The target is a DUF3828 domain-containing protein from Idiomarinaceae, or possibly one domain of it. Its site pairs a helical face, bearing nonpolar and aromatic side chains, with an acidic strand and the loop that follows. The binder is a nanobody, numbered sequentially along its chain.

Target sequence: MGHKTSQENQSKMHAALSFYYAIYREGDINKAKSFTTDRLAKLLTHYGSASAIQRYVLNRYFDSVEIEIDPTSFTQYLNRENEQRVTLVFQGTYNGEQVKDRRDIVLVREKEGWLVDQILDPRYRP

Starting nanobody: QVQLVESGGGLVQPGRSLRLSCAASGYPLEFIITAWYRQAPGKQRELVASIAFSGTTKYADSVKGRFTISRDNGKNTVYLQMNSLKPEDTAVYYCNVRTINYWGQGTQVTVSS

The predicted pose of the binder on its target:
Amino acid sequence: MGHKTSQENQSKMHAALSFYYAIYREGDINKAKSFTTDRLAKLLTHYGSASAIQRYVLNRYFDSVEIEIDPTSFTQYLNRENEQRVTLVFQGTYNGEQVKDRRDIVLVREKEGWLVDQILDPRYRP
Amino acid sequence: QVQLVESGGGLVQPGRSLRLSCAASGYPLEFIITAWYRQAPGKQRELVASIAFSGTTKYADSVKGRFTISRDNGKNTVYLQMNSLKPEDTAVYYCNVRTINYWGQGTQVTVSS
């Protein structure tokens, strides 16, 4: 894989994971917004707390969670040049039980780098 | 496309140390959960340790305090430092990336006098 392509993919993955960890682990909304487009940042500001964002924007609570990028995202989805759909895999706990989840997001390229723009609803995967 | 190569296994005496390496190519390990598993003869494969993007680590109770998992993102390599080895640690050790169901070939660790 080419050096430039590898660096761009790492930038996308870093933005995606840093956004989710800022909400789920750090409770730091301002940090989370730094990884999002203005459109998504306004939505986060509207809800105003990590708990509300988990409920109404992310649609999933965790007591604890670790998150990873599904590596097939970069070969599975046909993406436009400035847009990338990726799948996140969640492994955590809620109310004492193990919980696994998968969610797709869309990142877009802006002048300063790749930013999270949309949180997609869960759906059947081919 | 993703390849995992384990190394560092061998025959050692009880109380000694070994360091296992899992070098990956084709995908950066930083953004996925990488784990070490082991399987002794006649037993099921068991989780030994894992490391996540956050740097959070998990360990089996039987190895806590003796084993340390770590990651070098620049070398795209995950390590398992195994100290104070016991005969009960004898097993084939496997590196795993669960999300893509990839396993390395395994590396044998034998602890005996």

All structures and binding effects described here are predicted by a model, and none is an experimental result. Each mutant is made from, and compared with, the best design so far, called the working design.

The first mutation is I33→R in CDR1, where isoleucine rests against target E68 and hydrogen-bonds to it through the backbone. The change is computed to be strongly unfavorable. No reliable binding mode emerges. Although arginine complements glutamate in charge, this spot may have room only for a compact side chain.

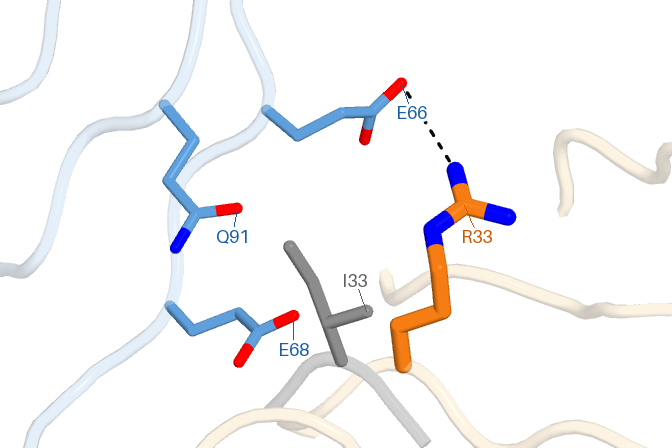
I33→R beside target E66, E68 and Q91, with the old side chain gray, the new one orange and target residues blue. Only one of the repeated predictions is pictured each time, with dashes for its possible hydrogen bonds; the discussion ignores those that don't recur across predictions.

The next mutant combines F31→Y, I32→L and S54→N. In CDR1, F31 lies against target Q10, M13, H14 and L17 and shares a backbone hydrogen bond with I69, while I32 touches target E68 and P71. In CDR2, S54 meets target Y21 and hydrogen-bonds to R25 and E66. Predicted affinity decreases sharply. The model cannot place the binder with confidence, and no single mutation can be blamed.

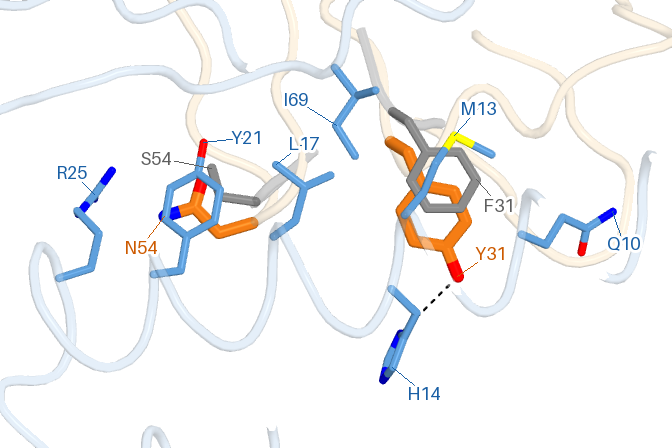
F31→Y and S54→N near target Q10, M13, H14, L17, Y21, R25 and I69.

F31→V, on its own, removes the ring that spans the target helix from Q10 to L17. This mutant is expected to be a weaker binder. Valine keeps the backbone bond and touches target M13, L17 and I69, but misses Q10 and H14, suggesting it is too small to cover the patch.

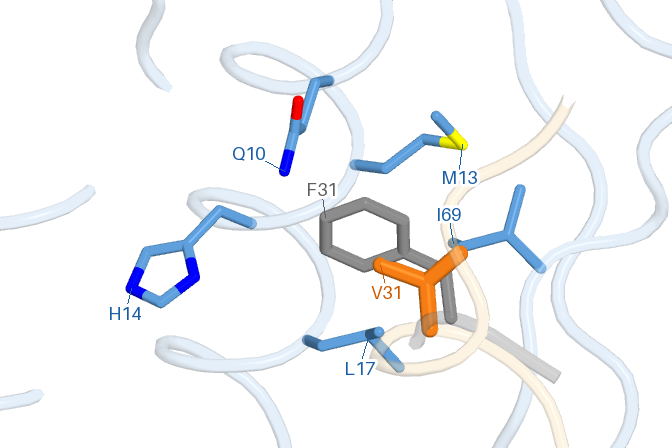
F31→V with target Q10, M13, H14, L17 and I69.

I32→A shortens the side chain that contacts target E68 and P71. The mutation is predicted to be very harmful. The complex becomes uncertain, perhaps because isoleucine's bulk supports the shape of CDR1 as well as touching the target.

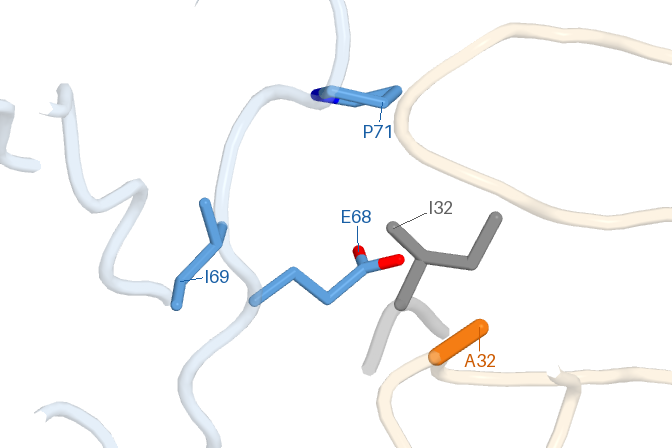
I32→A beside target E68, I69 and P71.

Y27→L replaces a CDR1 tyrosine that touches target M13, P71 and F74 and hydrogen-bonds to the I69 backbone. Predicted affinity increases, and this mutant becomes the working design. Leucine keeps the P71 contact but not the hydrogen bond, and binder I32 loses touch with target E68. The contacts do not explain the gain.

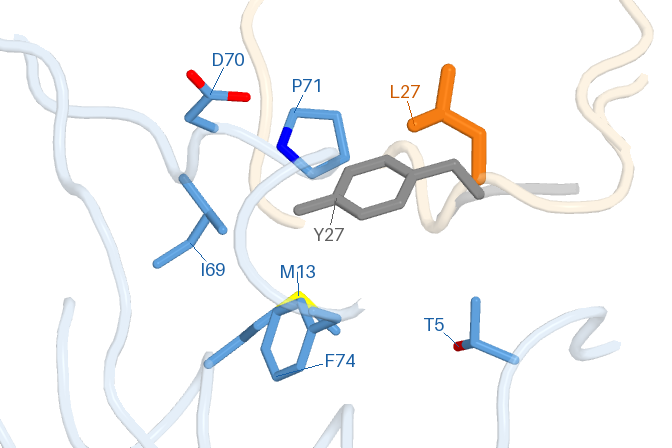
Y27→L among target T5, M13, I69, D70, P71 and F74.

F53→Y in CDR2 comes together with R98→T and I100→R in CDR3. F53 lies against target H14, L17 and Y21, R98 only grazes target E68 and Q91, and I100 touches target P71. The combination is computed to be favorable, and all three mutations are carried forward. Y53 keeps the ring's contacts and adds a hydrogen bond to target H14, while T98 stays peripheral. R100 forms a salt bridge with target D70 and rests on P71 and T72. Either new polar link could contribute, but neither is tested alone.

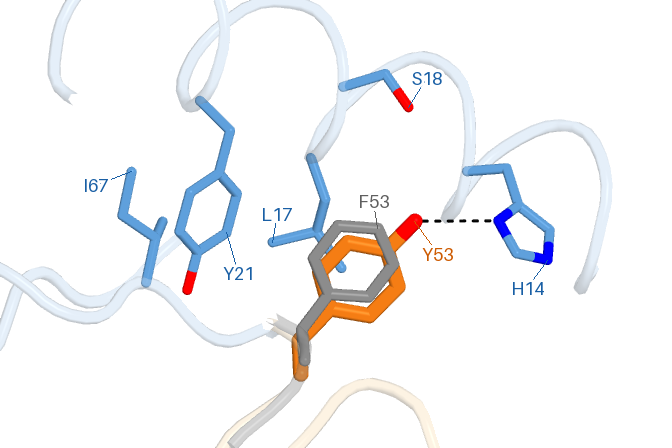
F53→Y with target H14, L17, S18, Y21 and I67.

S54→V exchanges the serine that touches target Y21 and hydrogen-bonds to R25 and E66. A much weaker binder is expected. Valine still meets Y21 but has no hydroxyl for the charged pair, and the loss of those bonds probably accounts for the drop.

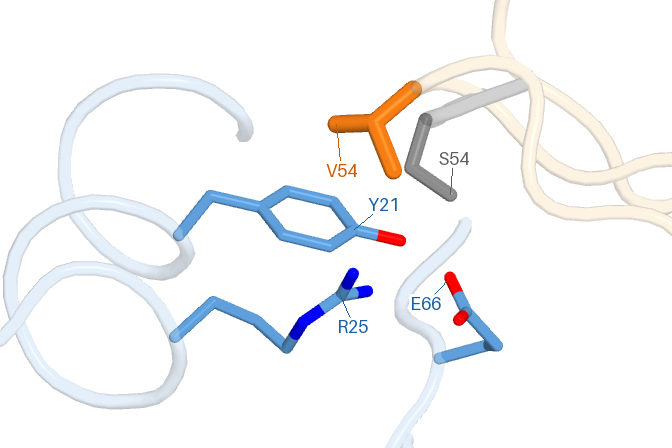
S54→V beside target Y21, R25 and E66.

Y53→L puts an aliphatic side chain in place of the ring that contacts target H14, L17 and Y21 and hydrogen-bonds to H14. Predicted affinity decreases steeply. No dependable complex results. Since phenylalanine and tyrosine both sit here, a flat aromatic surface seems to matter more than nonpolar character alone.

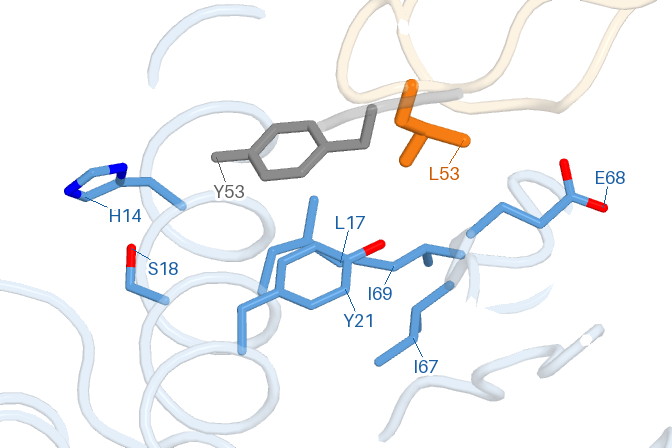
Y53→L among target H14, L17, S18, Y21, I67, E68 and I69.

Another mutant carries L27→I, S54→T and Y102→V. L27 now touches target P71 and F74, S54 bonds to target R25 and E66, and the binder's Y102, in CDR3, has no stable partner. The set is predicted to be very harmful. I27 keeps only P71, V102 stays out of contact, and T54 meets target Y21 but loses serine's hydrogen bonds despite its hydroxyl. Branching may spoil the geometry at 54, though the other mutations could share the cost.

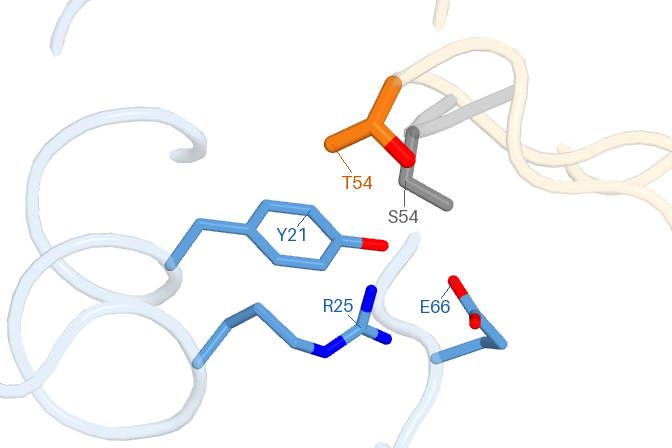
S54→T with target Y21, R25 and E66.

T99→R alters a CDR3 threonine that hydrogen-bonds to target E68. It is computed to be unfavorable. Arginine gains a salt bridge with target D70 but approaches target R102, and binder I33 loses contact with target Q91. Repulsion may offset the new bridge, whose partner is already engaged by binder R100.

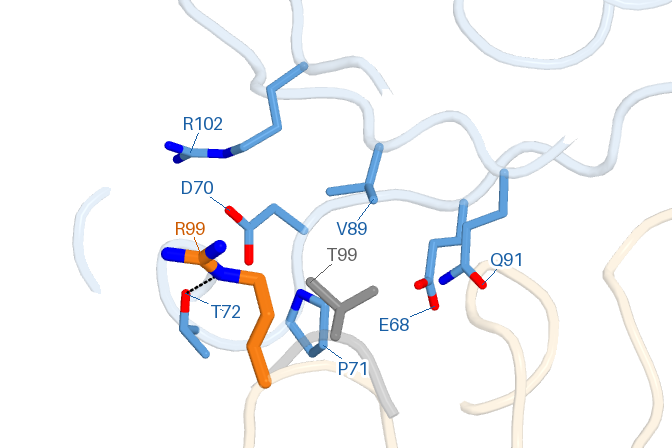
T99→R among target E68, D70, P71, T72, V89, Q91 and R102.

E30→D shortens a CDR1 glutamate that hydrogen-bonds to target H14. Predicted affinity decreases greatly. Aspartate makes no lasting contact, and binder F31 also loses H14. The charge is unchanged, so reach is the likely issue.

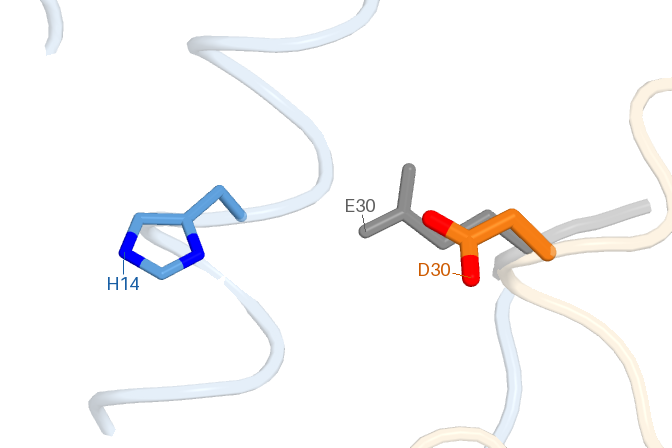
E30→D beside target H14.

S54→R places a long, positive side chain where serine bonds to target R25 and E66. This mutant is expected to be a far weaker binder. Arginine still touches target Y21 and finds a salt bridge with E26, but comes near the like-charged target K31. Serine's bonds are gone, as is the one from binder T56 to target E66, and the new bridge apparently cannot replace them.

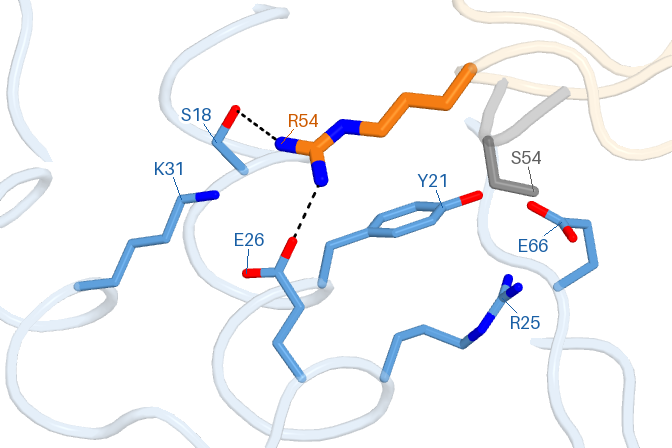
S54→R among target S18, Y21, R25, E26, K31 and E66.

F31→S swaps the ring, which now touches target Q10, M13, H14, L17, I69 and F74, for a small polar group. The mutation is computed to be highly unfavorable. The binder's placement becomes unreliable. Serine fares worse than valine did, consistent with a need for nonpolar bulk.

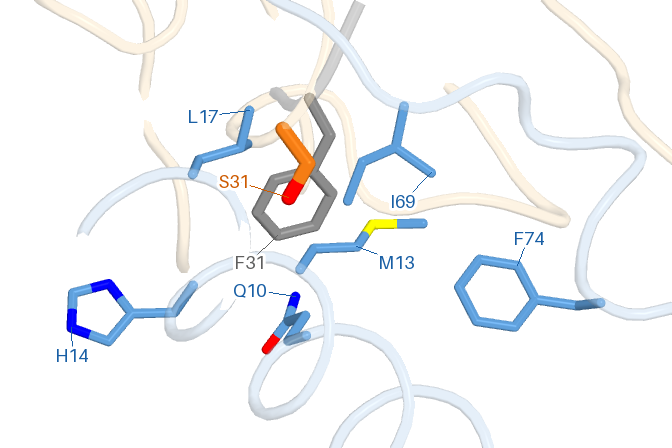
F31→S with target Q10, M13, H14, L17, I69 and F74.

L27→Q, F31→Y and T99→Y are made together. L27 touches target P71 and F74, F31 covers the helical patch, and T99 bonds to target E68. The trio is predicted to be harmful. Q27 retains only P71, Y31 keeps phenylalanine's contacts except F74, and Y99 trades the E68 bond for contact with target D70 and P71. Tyrosine can evidently be accommodated at 31, but the cost cannot be assigned to any one position.

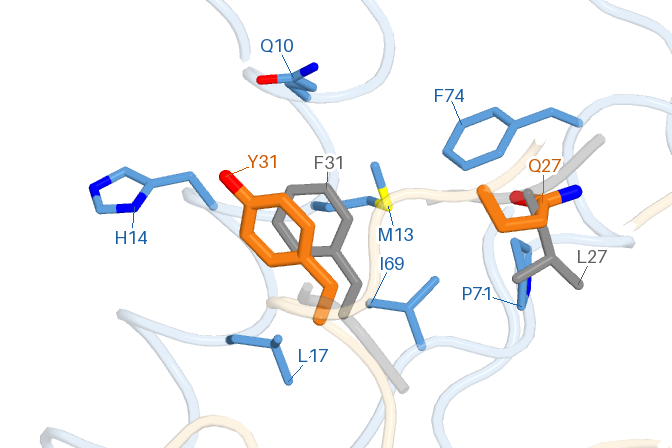
F31→Y and L27→Q near target Q10, M13, H14, L17, I69, P71 and F74.

Y53→A, T56→H and T99→V form the next mutant. Y53 lies against target H14, L17 and Y21, while T56 in CDR2 and T99 bond to target E66 and E68, respectively. Predicted affinity decreases by a wide margin. A53 scarcely reaches the target, H56 keeps the E66 bond, and V99 touches E68 and D70 without hydrogen bonding. The missing ring is a plausible cause, given the leucine result, but is not isolated here.

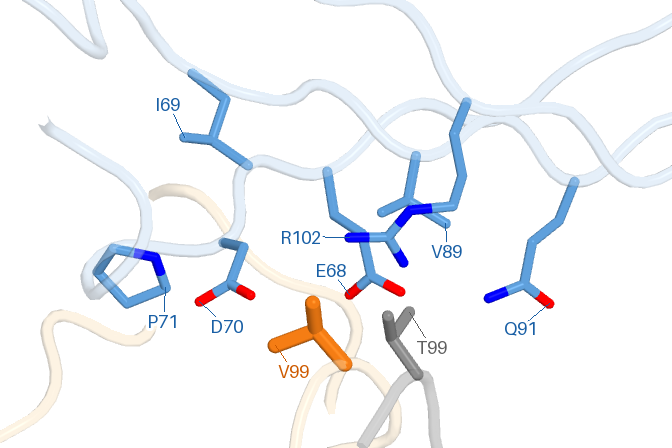
T99→V among target E68, I69, D70, P71, V89, Q91 and R102.

V97→A trims a CDR3 residue with no persistent target contact. The mutation is predicted to be harmless, with no clear gain, and the working design keeps valine. Alanine likewise stays clear of the target, which probably explains the indifference.

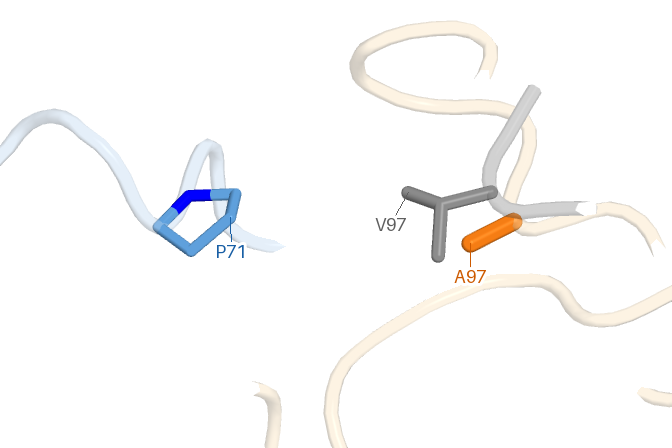
V97→A with target P71.

P28→D replaces a CDR1 proline that touches target F74. This mutant is expected to be a stronger binder and becomes the working design. Aspartate contacts target K4, T5 and M13 and hydrogen-bonds to both the side chain and backbone of T5. The binder's framework joins in, with A23 touching target M1, and A24 and N73 bonding through their backbones to target H3 and K4. Aspartate appears to hold the target's N-terminal segment against the nanobody, widening the interface.

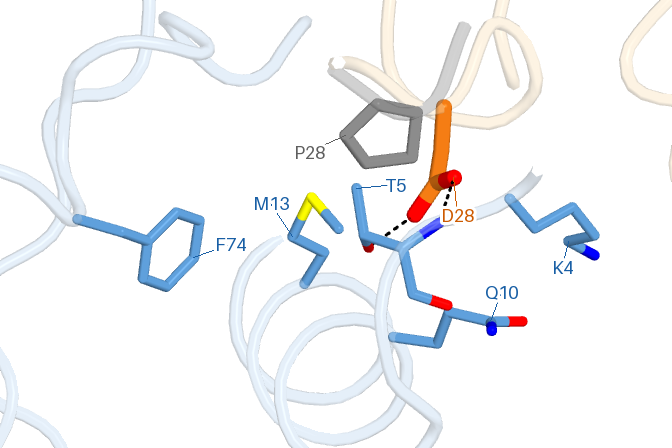
P28→D with target K4, T5, Q10, M13 and F74.

I33→T, Y53→R and R100→G are combined. I33 contacts target E68 and Q91, Y53 lies on target L17 and Y21 and bonds to H14, and R100 pairs with target D70 beside P71 and T72. The mutant is computed to be strongly unfavorable. No trustworthy binding mode remains, and with all three loops altered, the individual effects cannot be separated.

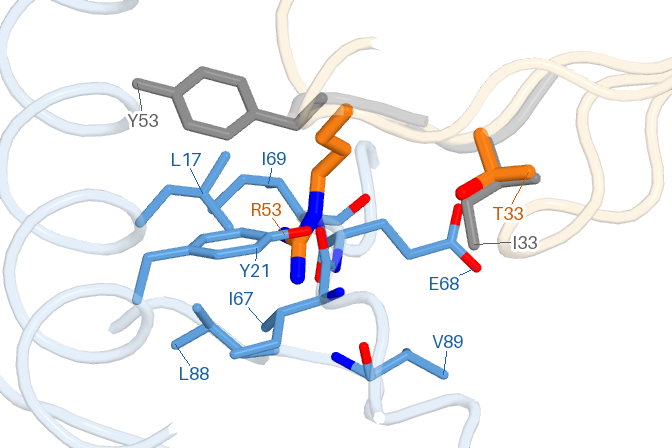
Y53→R and I33→T laid onto the working design's pose, with target L17, Y21, I67, E68, I69, L88 and V89.

The best design overall carries Y27→L, P28→D, F53→Y, R98→T and I100→R. It is expected to be a much stronger binder than the starting nanobody, and its interface is modelled with confidence.

Final nanobody: QVQLVESGGGLVQPGRSLRLSCAASGLDLEFIITAWYRQAPGKQRELVASIAYSGTTKYADSVKGRFTISRDNGKNTVYLQMNSLKPEDTAVYYCNVTTRNYWGQGTQVTVSS

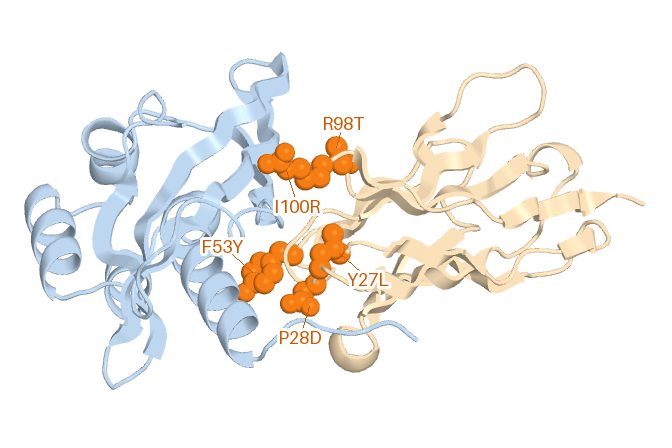
The final complex, with the target pale blue, the binder pale orange and side chains that differ from the start as orange spheres.

Against this target, the predictions favor aromatic rings at binder positions 31 and 53, phenylalanine and tyrosine respectively, to cover the helical face around target H14 and L17. They favor isoleucine at 32 and 33 and small hydroxyl side chains along the acidic strand, with S54 and T56 serving target E66 and T99 serving E68. Glutamate at 30 is preferred to the shorter aspartate, and leucine at 27 to tyrosine. Aspartate at 28 engages the target's N-terminus, and arginine at 100 pairs with target D70, though its benefit is seen only in combination.

The predictions argue against removing either ring, shrinking I32 or replacing S54. They also discourage arginine at 33, 54 or 99, since an acidic neighbor does not by itself make a positive charge useful.